# Substitutions at an antibody interface with UPF0146 protein HA275_00930

The target is UPF0146 protein HA275_00930 from a Halobacteriales archaeon, possibly a single domain of it.

Target sequence: MHSDSTTSLLSILRPFKRLVEVGIGSRFDVAHSLSENRIIVATDIHQCNPPDGVQFVLDDICDPLLDLYSKADIIYALNLPPELHQPTLNVALQVKSKFLFTTLGNDFPEIPVRIETTPGETIYWALE

Starting heavy (HC) and light (LC) variable domains, each numbered sequentially: VH: EVQLVESGGVVVQPGGSLRLSCAASGFTFGFHFMSWVRQAPGKGLEWVSLIFTSRPETYYADSVKGRFTISRDNSKNSLYLQMSSLRAEDTALYYCASDPFFIKPNDDNNKDVWGKGTTVTVSS VL: DIQMTQSPSSLSASVGDRVTITCQASQVISLLLNWYQQKPGKAPKLLIYDADDLFTGVPSRFSGSGSGTDFTFTISSLQPEDIATYYCQQNFDLKYTFGPGTKVDIK

Co-folded model of the target and the binder:
């Protein structure tokens, strides 16, 4: 059983085949649920151990190895810190990927976005 | 013409060391992660090592970890494998190969390139 | 380490036959499974990428399917030039394990 947040995110992300999650941290449920039928690459500046089916690679989005993102249909980030909004947008633009993210608490987008409100999340679409 | 050419394979004694080289031409070497893959006589393919494009990320098969070191010099379009503490089971044809898996499938820069290999024989 | 198995280890078929090879991973690897062809005395050649994507220049009689742990490679109509050993390979953990190979011959 998924939370409203997870259900909302899965509904939005399921249409994509190749996804990259930036800053996966310790929340694995979205990437794990997507991974059986999709290619999910997860990145973080710190070593993480997501479940089987999620390919993890250590990477700093502020000094990225662009090859890790080049196949993405969509880049997404959950609870993305404000200082990473622009760096992640820059990567998504360079690799011509879609990009959406969510924020933590009262953080607001530092880049232009379209807002999509769902029962479990406020989704910020930076590149469609 | 697109090409990878391996060199440095020789007969060497157990416990010895050897450095393999691989020269790339005809494609943009710096866009590709690179691998070494080996094949013992009459046996299947065994992946040996992977190196990223510009960062020093390296990965090794458990059978060679701690004994082999992969490196590259993008300015010379060259890939290397430093082998030490060689064992009889390291005897194989060693291929240099481009990694096509981090570039979009239909991108013109995505090349599946293998050399003809260089033979390493570990024998007393 | 992720271990790969293949079935069958060898097969013989007639020109025009449909050939199916299976590959199984010891853990979930999503779609990160590739198929290579190696003809005698030659370097391997990539055929299928990410389970079901045909690599550039590969004939359409070659196809792949599957996800998770169970994968299938198919030659829809075997040709004389398809005599080779076929290997699956995972690239999920950046330690690109090959399967043991399947030798395909013509009857």
């Amino acid at each position: 059983m998924h939370s409203d947040s997870t259900t909302s995110l899965l509904s939005i992300l399921r249409p994509f085949k190749r996804l990259v999650e930036v800053g996966i941290g310790s929340r694995f449920d979205v990437a794990h649920s997507l991974s059986e039928n999709r290619i999910i690459v997860a990145t973080d500046i710190h070593q993480c151990n997501p479940p089987d089916g999620v390919q993890f690679v250590l990477d700093d989005i502020c000094d990225p190895l662009l090859d890790l993102y080049s196949k993405a249909d969509i880049i997404y980030a959950l609870n993305l810190p404000p200082e990473l909004h622009q760096p992640t947008l820059n990567v998504a633009l360079q690799v011509k990927s879609k990009f959406l993210f969510t924020t933590l608490g009262n953080d607001f987008p530092e880049i232009p976005v379209r807002i999509e409100t769902t029962p479990g999340e406020t989704i910020y679409w930076a590149l469609e | 013409e697109v090409q990878l050419v391996e060199s440095g394979g020789v007969v060497v004694q157990p416990g010895g060391s050897l450095r393999l080289s691989c020269a790339a031409s005809g494609f943009t070497f710096g866009f590709h992660f690179m691998s070494w893959v080996r094949q013992a006589p009459g046996k299947g393919l065994e992946w040996v090592s992977l190196i990223f494009t510009s960062r020093p990320e390296t990965y090794y098969a458990d059978s060679v970890k701690g004994r082999f070191t992969i490196s590259r010099d993008n300015s010379k379009n060259s890939l290397y494998l430093q082998m030490s503490s060689l064992r009889a089971e390291d005897t194989a044809l060693y291929y240099c190969a481009s990694d096509p898996f981090f570039i979009k499938p239909n991108d013109d820069n995505n090349k599946d390139v293998w050399g003809k290999g260089t033979t390493v024989t570990v024998s007393s | 380490d992720i271990q790969m198995t293949q079935s069958p280890s060898s097969l013989s078929a007639s020109v025009g036959d449909r050939v199916t090879i299976t590959c199984q991973a010891s853990q979930v690897i999503s779609l990160l499974l590739n198929w290579y062809q190696q003809k005698p005395g030659k370097a391997p050649k990539l055929l299928i990428y990410d389970a079901d994507d045909l690599f550039t220049g590969v004939p359409s009689r070659f196809s792949g399917s599957g996800s998770g742990t169970d994968f299938t490679f198919t030659i829809s109509s075997l040709q004389p030039e398809d005599i080779a050993t076929y290997y699956c390979q995972q690239n999920f953990d950046l330690k690109y394990t090959f399967g043991p190979g399947t030798k395909v011959d013509i009857k």

Every structure and every effect on binding described here comes from computation, not from experiment.

## CDR-H2 and the light-chain surface

The first candidate combines HC threonine 53 to lysine with LC aspartate 53 to arginine. The threonine packs against and hydrogen bonds to target Asp67, while the aspartate forms salt bridges with target Lys17 and Arg18. The pair is predicted to weaken binding, and the starting design remains the running best. No reliable pose emerges. Arginine facing two basic residues is a plausible cause, although the substitutions cannot be judged separately.

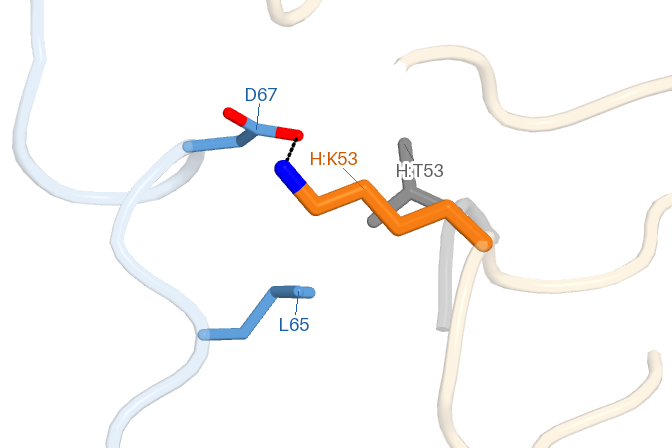
HC threonine 53 to lysine near target Leu65 and Asp67, with the old side chain gray, the new one orange and target residues blue. Only one of the repeated predictions is pictured each time, with dashes for its possible hydrogen bonds; a bond that most other predictions lack is treated as absent in the text.

The next substitution is LC asparagine 91 to aspartate, at a CDR-L3 position whose backbone hydrogen bonds to target Gln55. Predicted binding weakens. That bond survives, but LC Val28 loses its packing on target Asp52 and LC Ser67 its hydrogen bond to target Asn37, so the added charge may act indirectly.

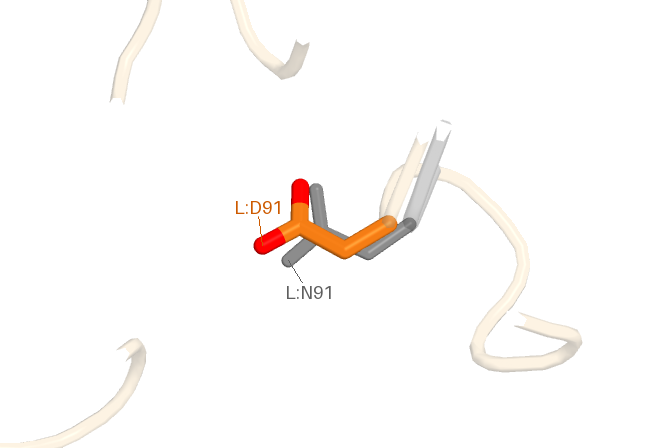
LC asparagine 91 to aspartate, with no target residue near enough to draw.

LC serine 30 to tyrosine alters a CDR-L1 residue that grazes target Ser35, Arg38, Ile39 and Gly53. This candidate is predicted to weaken binding greatly. Its placement on the target is uncertain, perhaps because a position bordered by so many residues has no room for an aromatic ring.

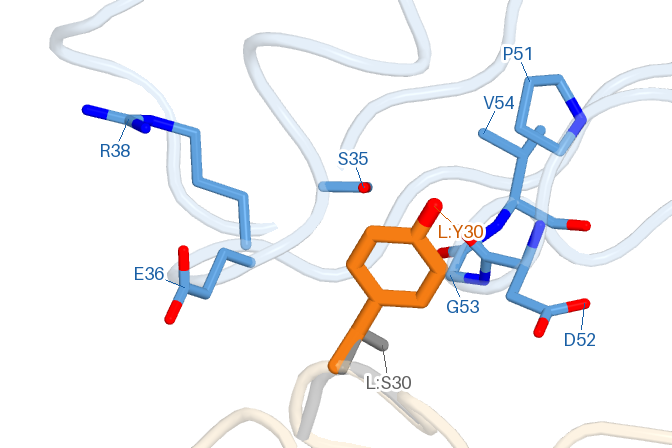
LC serine 30 to tyrosine, overlaid on the earlier pose beside target Ser35, Glu36, Arg38, Asp52 and Gly53.

In the framework, LC tyrosine 49 to isoleucine replaces a ring that only brushes target Lys71. The prediction is for weaker binding. Isoleucine makes no lasting target contact, and although some packing appears elsewhere, HC Thr53 and LC Ser67 lose hydrogen bonds to target Asp67 and Glu36. The tyrosine may help to position the surrounding loops.

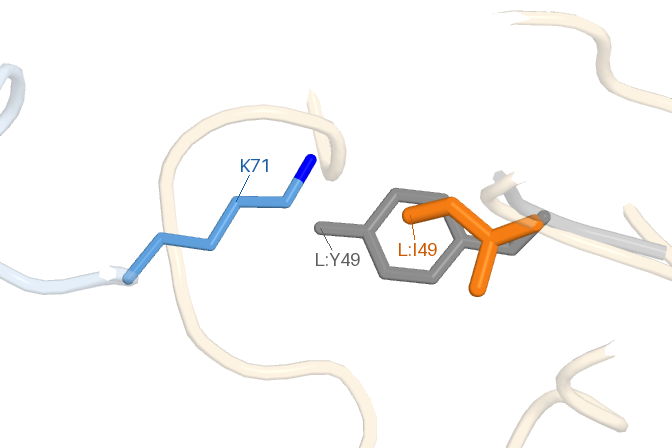
LC tyrosine 49 to isoleucine beside target Lys71.

LC valine 28 to alanine shortens a CDR-L1 side chain that rests on target Asp52. Predicted binding is essentially unchanged, and valine stays. Alanine only skims target Asp52 and Gly53, which suggests that nonpolar packing against this polar loop contributes little.

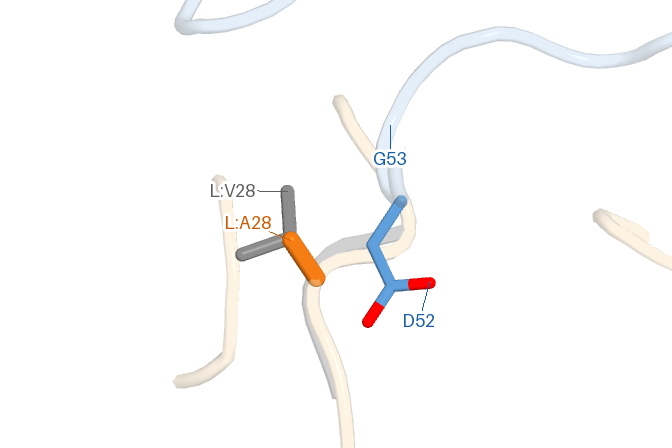
LC valine 28 to alanine near target Asp52 and Gly53.

LC aspartate 53 to asparagine, made alone, neutralizes the CDR-L2 residue paired with target Lys17 and Arg18. The substitution is predicted to weaken binding sharply, and the complex has no dependable pose. Because asparagine nearly preserves the shape of aspartate, the negative charge is probably what this basic patch requires.

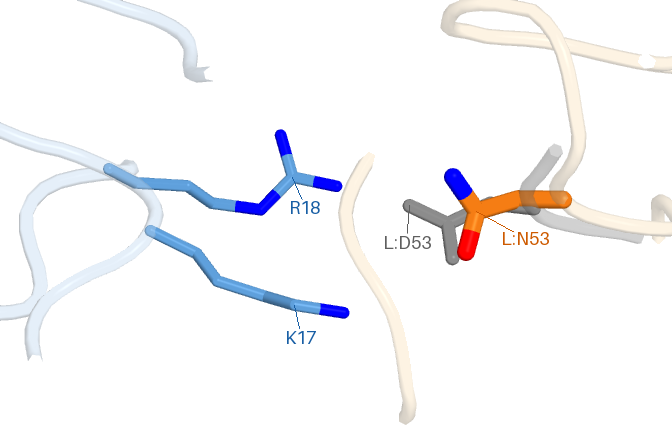
LC aspartate 53 to asparagine facing target Lys17 and Arg18.

## CDR-H3 and the CDR-L1 and CDR-L3 leucines

HC lysine 104 to tyrosine changes a CDR-H3 residue that lies against target Ser70 and Lys71. A large loss of binding is predicted. The model settles on no clear arrangement, and one possibility is that a rigid ring cannot follow the surface as the flexible lysine does.

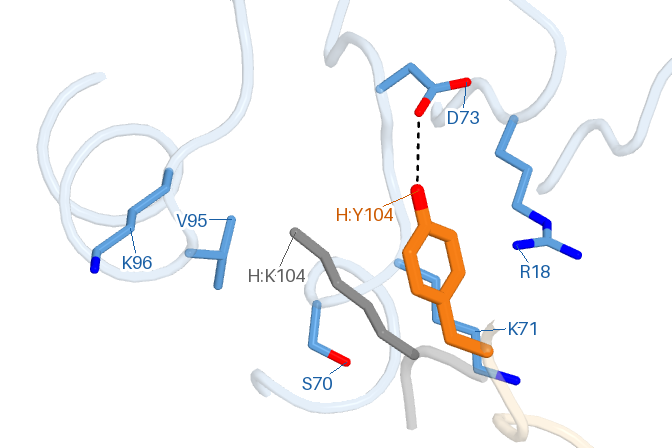
HC lysine 104 to tyrosine among target Arg18, Ser70, Lys71, Asp73, Val95 and Lys96.

HC lysine 104 to valine puts a short, branched side chain at the same contact with target Ser70 and Lys71. This too is predicted to weaken binding greatly, again without a trustworthy pose. Bulk alone cannot explain both results, so the reach, flexibility or positive charge of lysine probably matters.

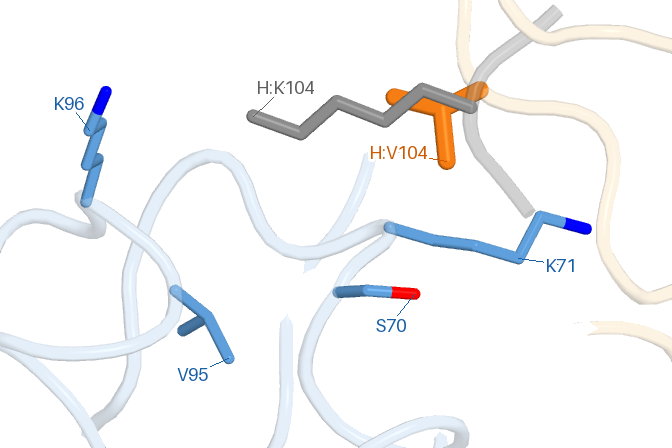
HC lysine 104 to valine near target Ser70, Lys71, Val95 and Lys96.

Another candidate joins LC leucine 31 to valine with LC leucine 94 to isoleucine. Leu31 nestles against target Lys17, Asn37, Arg38 and Ile39, whereas Leu94 makes only glancing contact with target Gln55 and Val57. Together they are predicted to weaken binding severely, leaving the pose unresolved. Shortening the well-packed Leu31 is the likelier cause, but neither substitution is isolated.

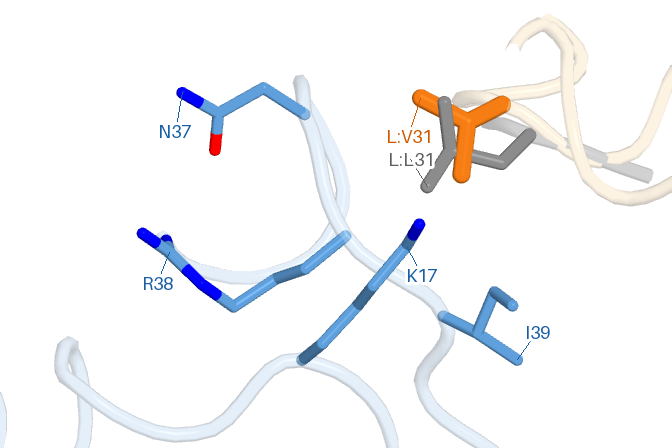
LC leucine 31 to valine against target Lys17, Asn37, Arg38 and Ile39.

HC phenylalanine 101 to tryptophan enlarges a CDR-H3 residue whose backbone hydrogen bonds to target Lys71. The substitution is predicted to strengthen binding, and the candidate becomes the running best. Tryptophan keeps that bond, packs on target Val41 and Lys71, and hydrogen bonds to the backbone of target Asp67. The indole probably helps by offering both a broader surface and a donor that phenylalanine lacks. CDR-H2 also gains contacts, while HC Phe102 and LC Asn91 lose backbone hydrogen bonds.

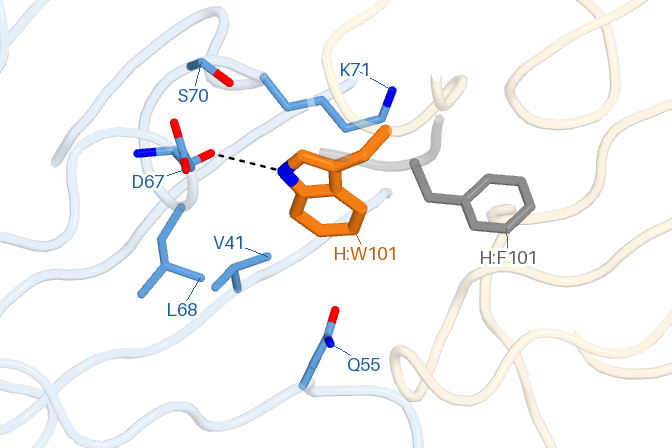
HC phenylalanine 101 to tryptophan among target Val41, Asp67, Leu68, Ser70 and Lys71.

## CDR-H1 and the surrounding loops

With HC Trp101 in place, HC phenylalanine 33 to methionine changes a CDR-H1 residue packed against target Asp67, which lies in a helix. Predicted binding strengthens greatly, making this the running best. Methionine packs on the same residue, and two light-chain contacts disappear, so the contacts do not explain the gain. A flexible side chain may simply fit better beside the aspartate.

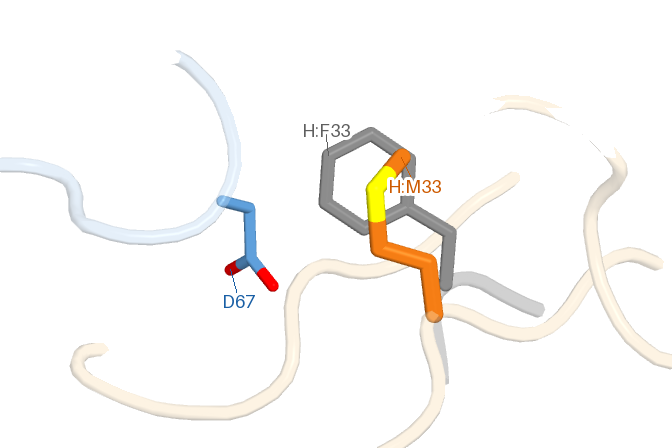
HC phenylalanine 33 to methionine beside target Asp67.

The following candidate adds LC serine 30 to glycine and LC leucine 32 to asparagine, both in CDR-L1. The serine lightly touches target Ser35, Arg38, Ile39 and Gly53, and the leucine packs on target Ile39. The pair is predicted to strengthen binding and is carried forward in the running best. Asn32 retains the Ile39 contact, Gly30 remains marginal, and LC Leu31 between them gains a backbone-to-backbone hydrogen bond with target Arg38. HC Ile103 and Lys104 each lose a hydrogen bond. The light-chain loop may seat more closely, consistent with limited room at position 30, but neither substitution can take the credit alone.

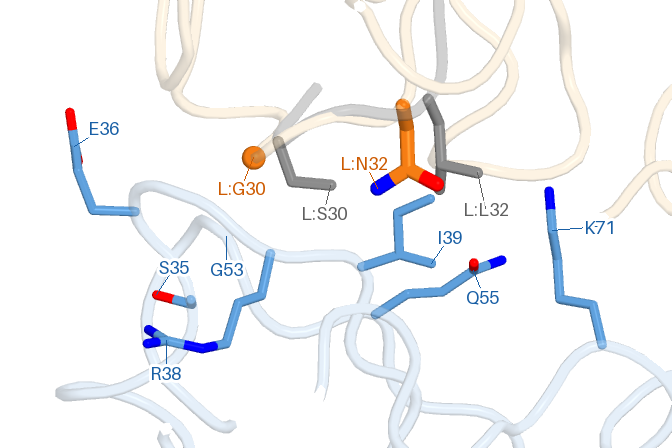
LC serine 30 to glycine and leucine 32 to asparagine near target Ser35, Glu36, Arg38, Ile39 and Gln55.

LC aspartate 93 to serine removes a charge from a CDR-L3 position that just reaches target Gln55. It has no appreciable effect on predicted binding and is not retained. Serine makes the same faint contact, suggesting that this charge has no important partner on the target.

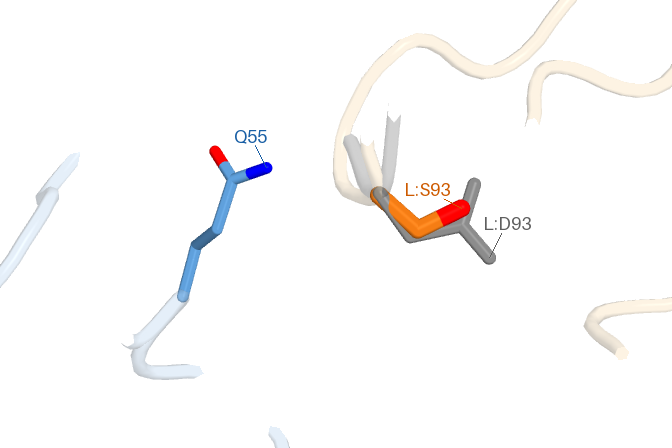
LC aspartate 93 to serine near target Gln55.

HC isoleucine 103 to leucine moves the branch point of a CDR-H3 side chain that grazes target Lys71. Binding is predicted to stay about level, so the running best stands. Leucine brushes target Arg18 and Lys71, while HC Lys104 gains packing on Arg18 and a hydrogen bond to the backbone of target Ala72. Position 103 seems peripheral enough to accept either isomer.

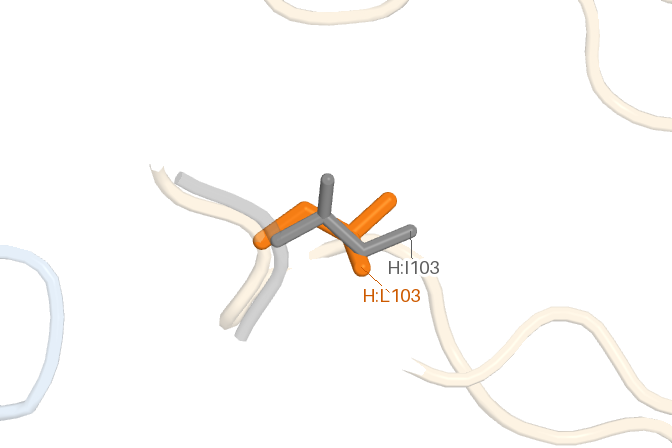
HC isoleucine 103 to leucine, with no target residue within drawing range.

In CDR-H2, HC proline 56 to serine replaces a residue with no persistent target contact. Predicted binding holds steady, and proline is kept. Serine likewise stays clear of the target, although nearby HC Ser54 gains hydrogen bonds to target Leu66 and Asp67. Additional hydrogen bonds need not bring a net benefit, possibly because a looser loop offsets them.

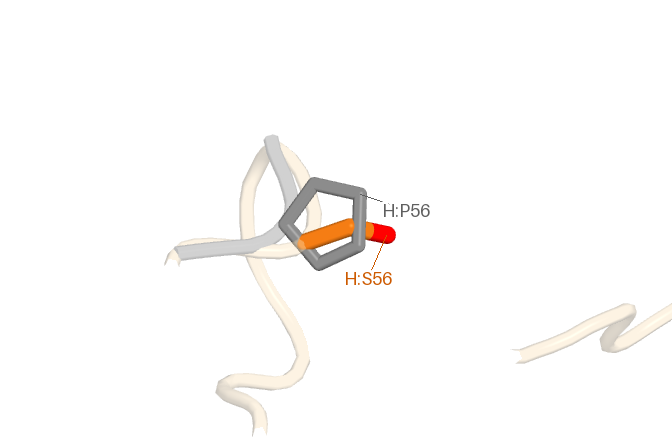
HC proline 56 to serine, with no target residue close enough to appear.

LC leucine 31 to glutamine is then combined with LC aspartate 53 to tryptophan. The leucine packs on target Lys17, Asn37, Arg38 and Ile39 and shares a backbone hydrogen bond with Arg38, while the aspartate bridges to Lys17 and Arg18. This candidate is predicted to weaken binding greatly and is set aside. Glutamine keeps the backbone bond and adds a hydrogen bond to Lys17, but no longer packs on Arg38 or Ile39. Tryptophan scarcely reaches the basic pair, and HC Trp101 loses its packing on target Lys71. The missing salt bridges fit the earlier asparagine result, though glutamine may share the responsibility.

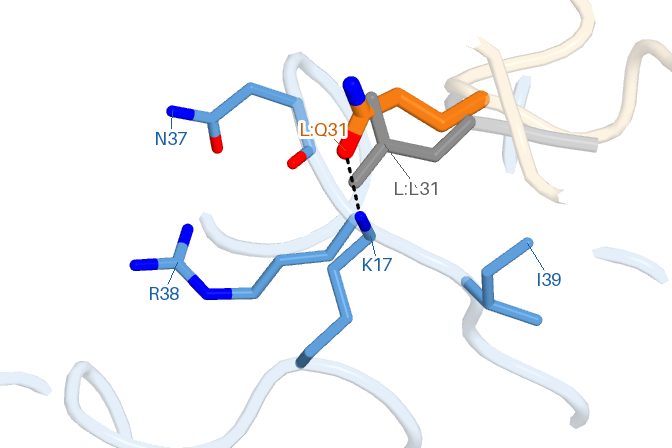
LC leucine 31 to glutamine beside target Lys17, Asn37, Arg38 and Ile39.

## The interface as a whole

The best design overall carries HC Met33, HC Trp101, LC Gly30 and LC Asn32. It is predicted to bind far more strongly than the starting design, with a confidently modelled interface.

Final sequences: VH: EVQLVESGGVVVQPGGSLRLSCAASGFTFGFHMMSWVRQAPGKGLEWVSLIFTSRPETYYADSVKGRFTISRDNSKNSLYLQMSSLRAEDTALYYCASDPWFIKPNDDNNKDVWGKGTTVTVSS VL: DIQMTQSPSSLSASVGDRVTITCQASQVIGLNLNWYQQKPGKAPKLLIYDADDLFTGVPSRFSGSGSGTDFTFTISSLQPEDIATYYCQQNFDLKYTFGPGTKVDIK

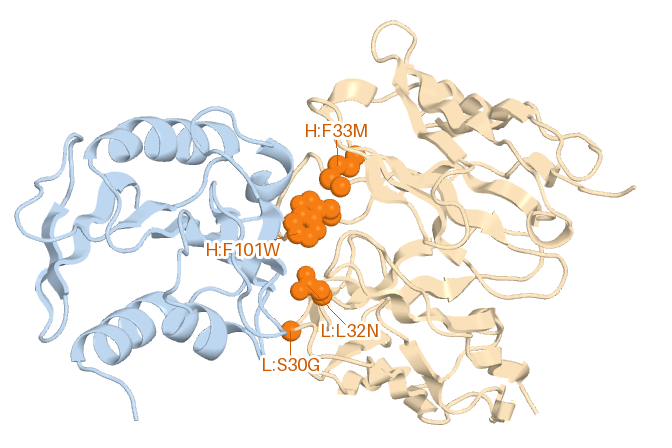
The whole final complex, with the target pale blue, the binder pale orange and side chains that differ from the start as orange spheres.

The predictions favor an acidic CDR-L2 opposite the target's basic residues. LC Asp50 pairs with target Arg18 and Lys71, LC Asp52 with Lys17, and LC Asp53 with Lys17 and Arg18. Beside this patch, they favor leucine at LC 31 to cover target Asn37 through Ile39, flanked by glycine and asparagine, although the evidence for all three comes from paired substitutions.

Around target Asp67 to Lys71, the preferred side chains are tryptophan at HC 101, which also reaches target Val41, flexible methionine at HC 33 and long, charged lysine at HC 104. HC Phe52, Thr53 and Arg55 extend the modelled interface across target Asp63 to Leu68, and LC Phe92 covers target Gly53 to Gln55, but none of these is varied alone.

LC 28, LC 93, HC 56 and HC 103 tolerate the substitutions tried. The predictions argue against removing the charge at LC 53, placing a bulky ring at LC 30, exchanging HC Lys104 for tyrosine or valine, introducing an acid at LC 91, or trading LC Tyr49 for isoleucine.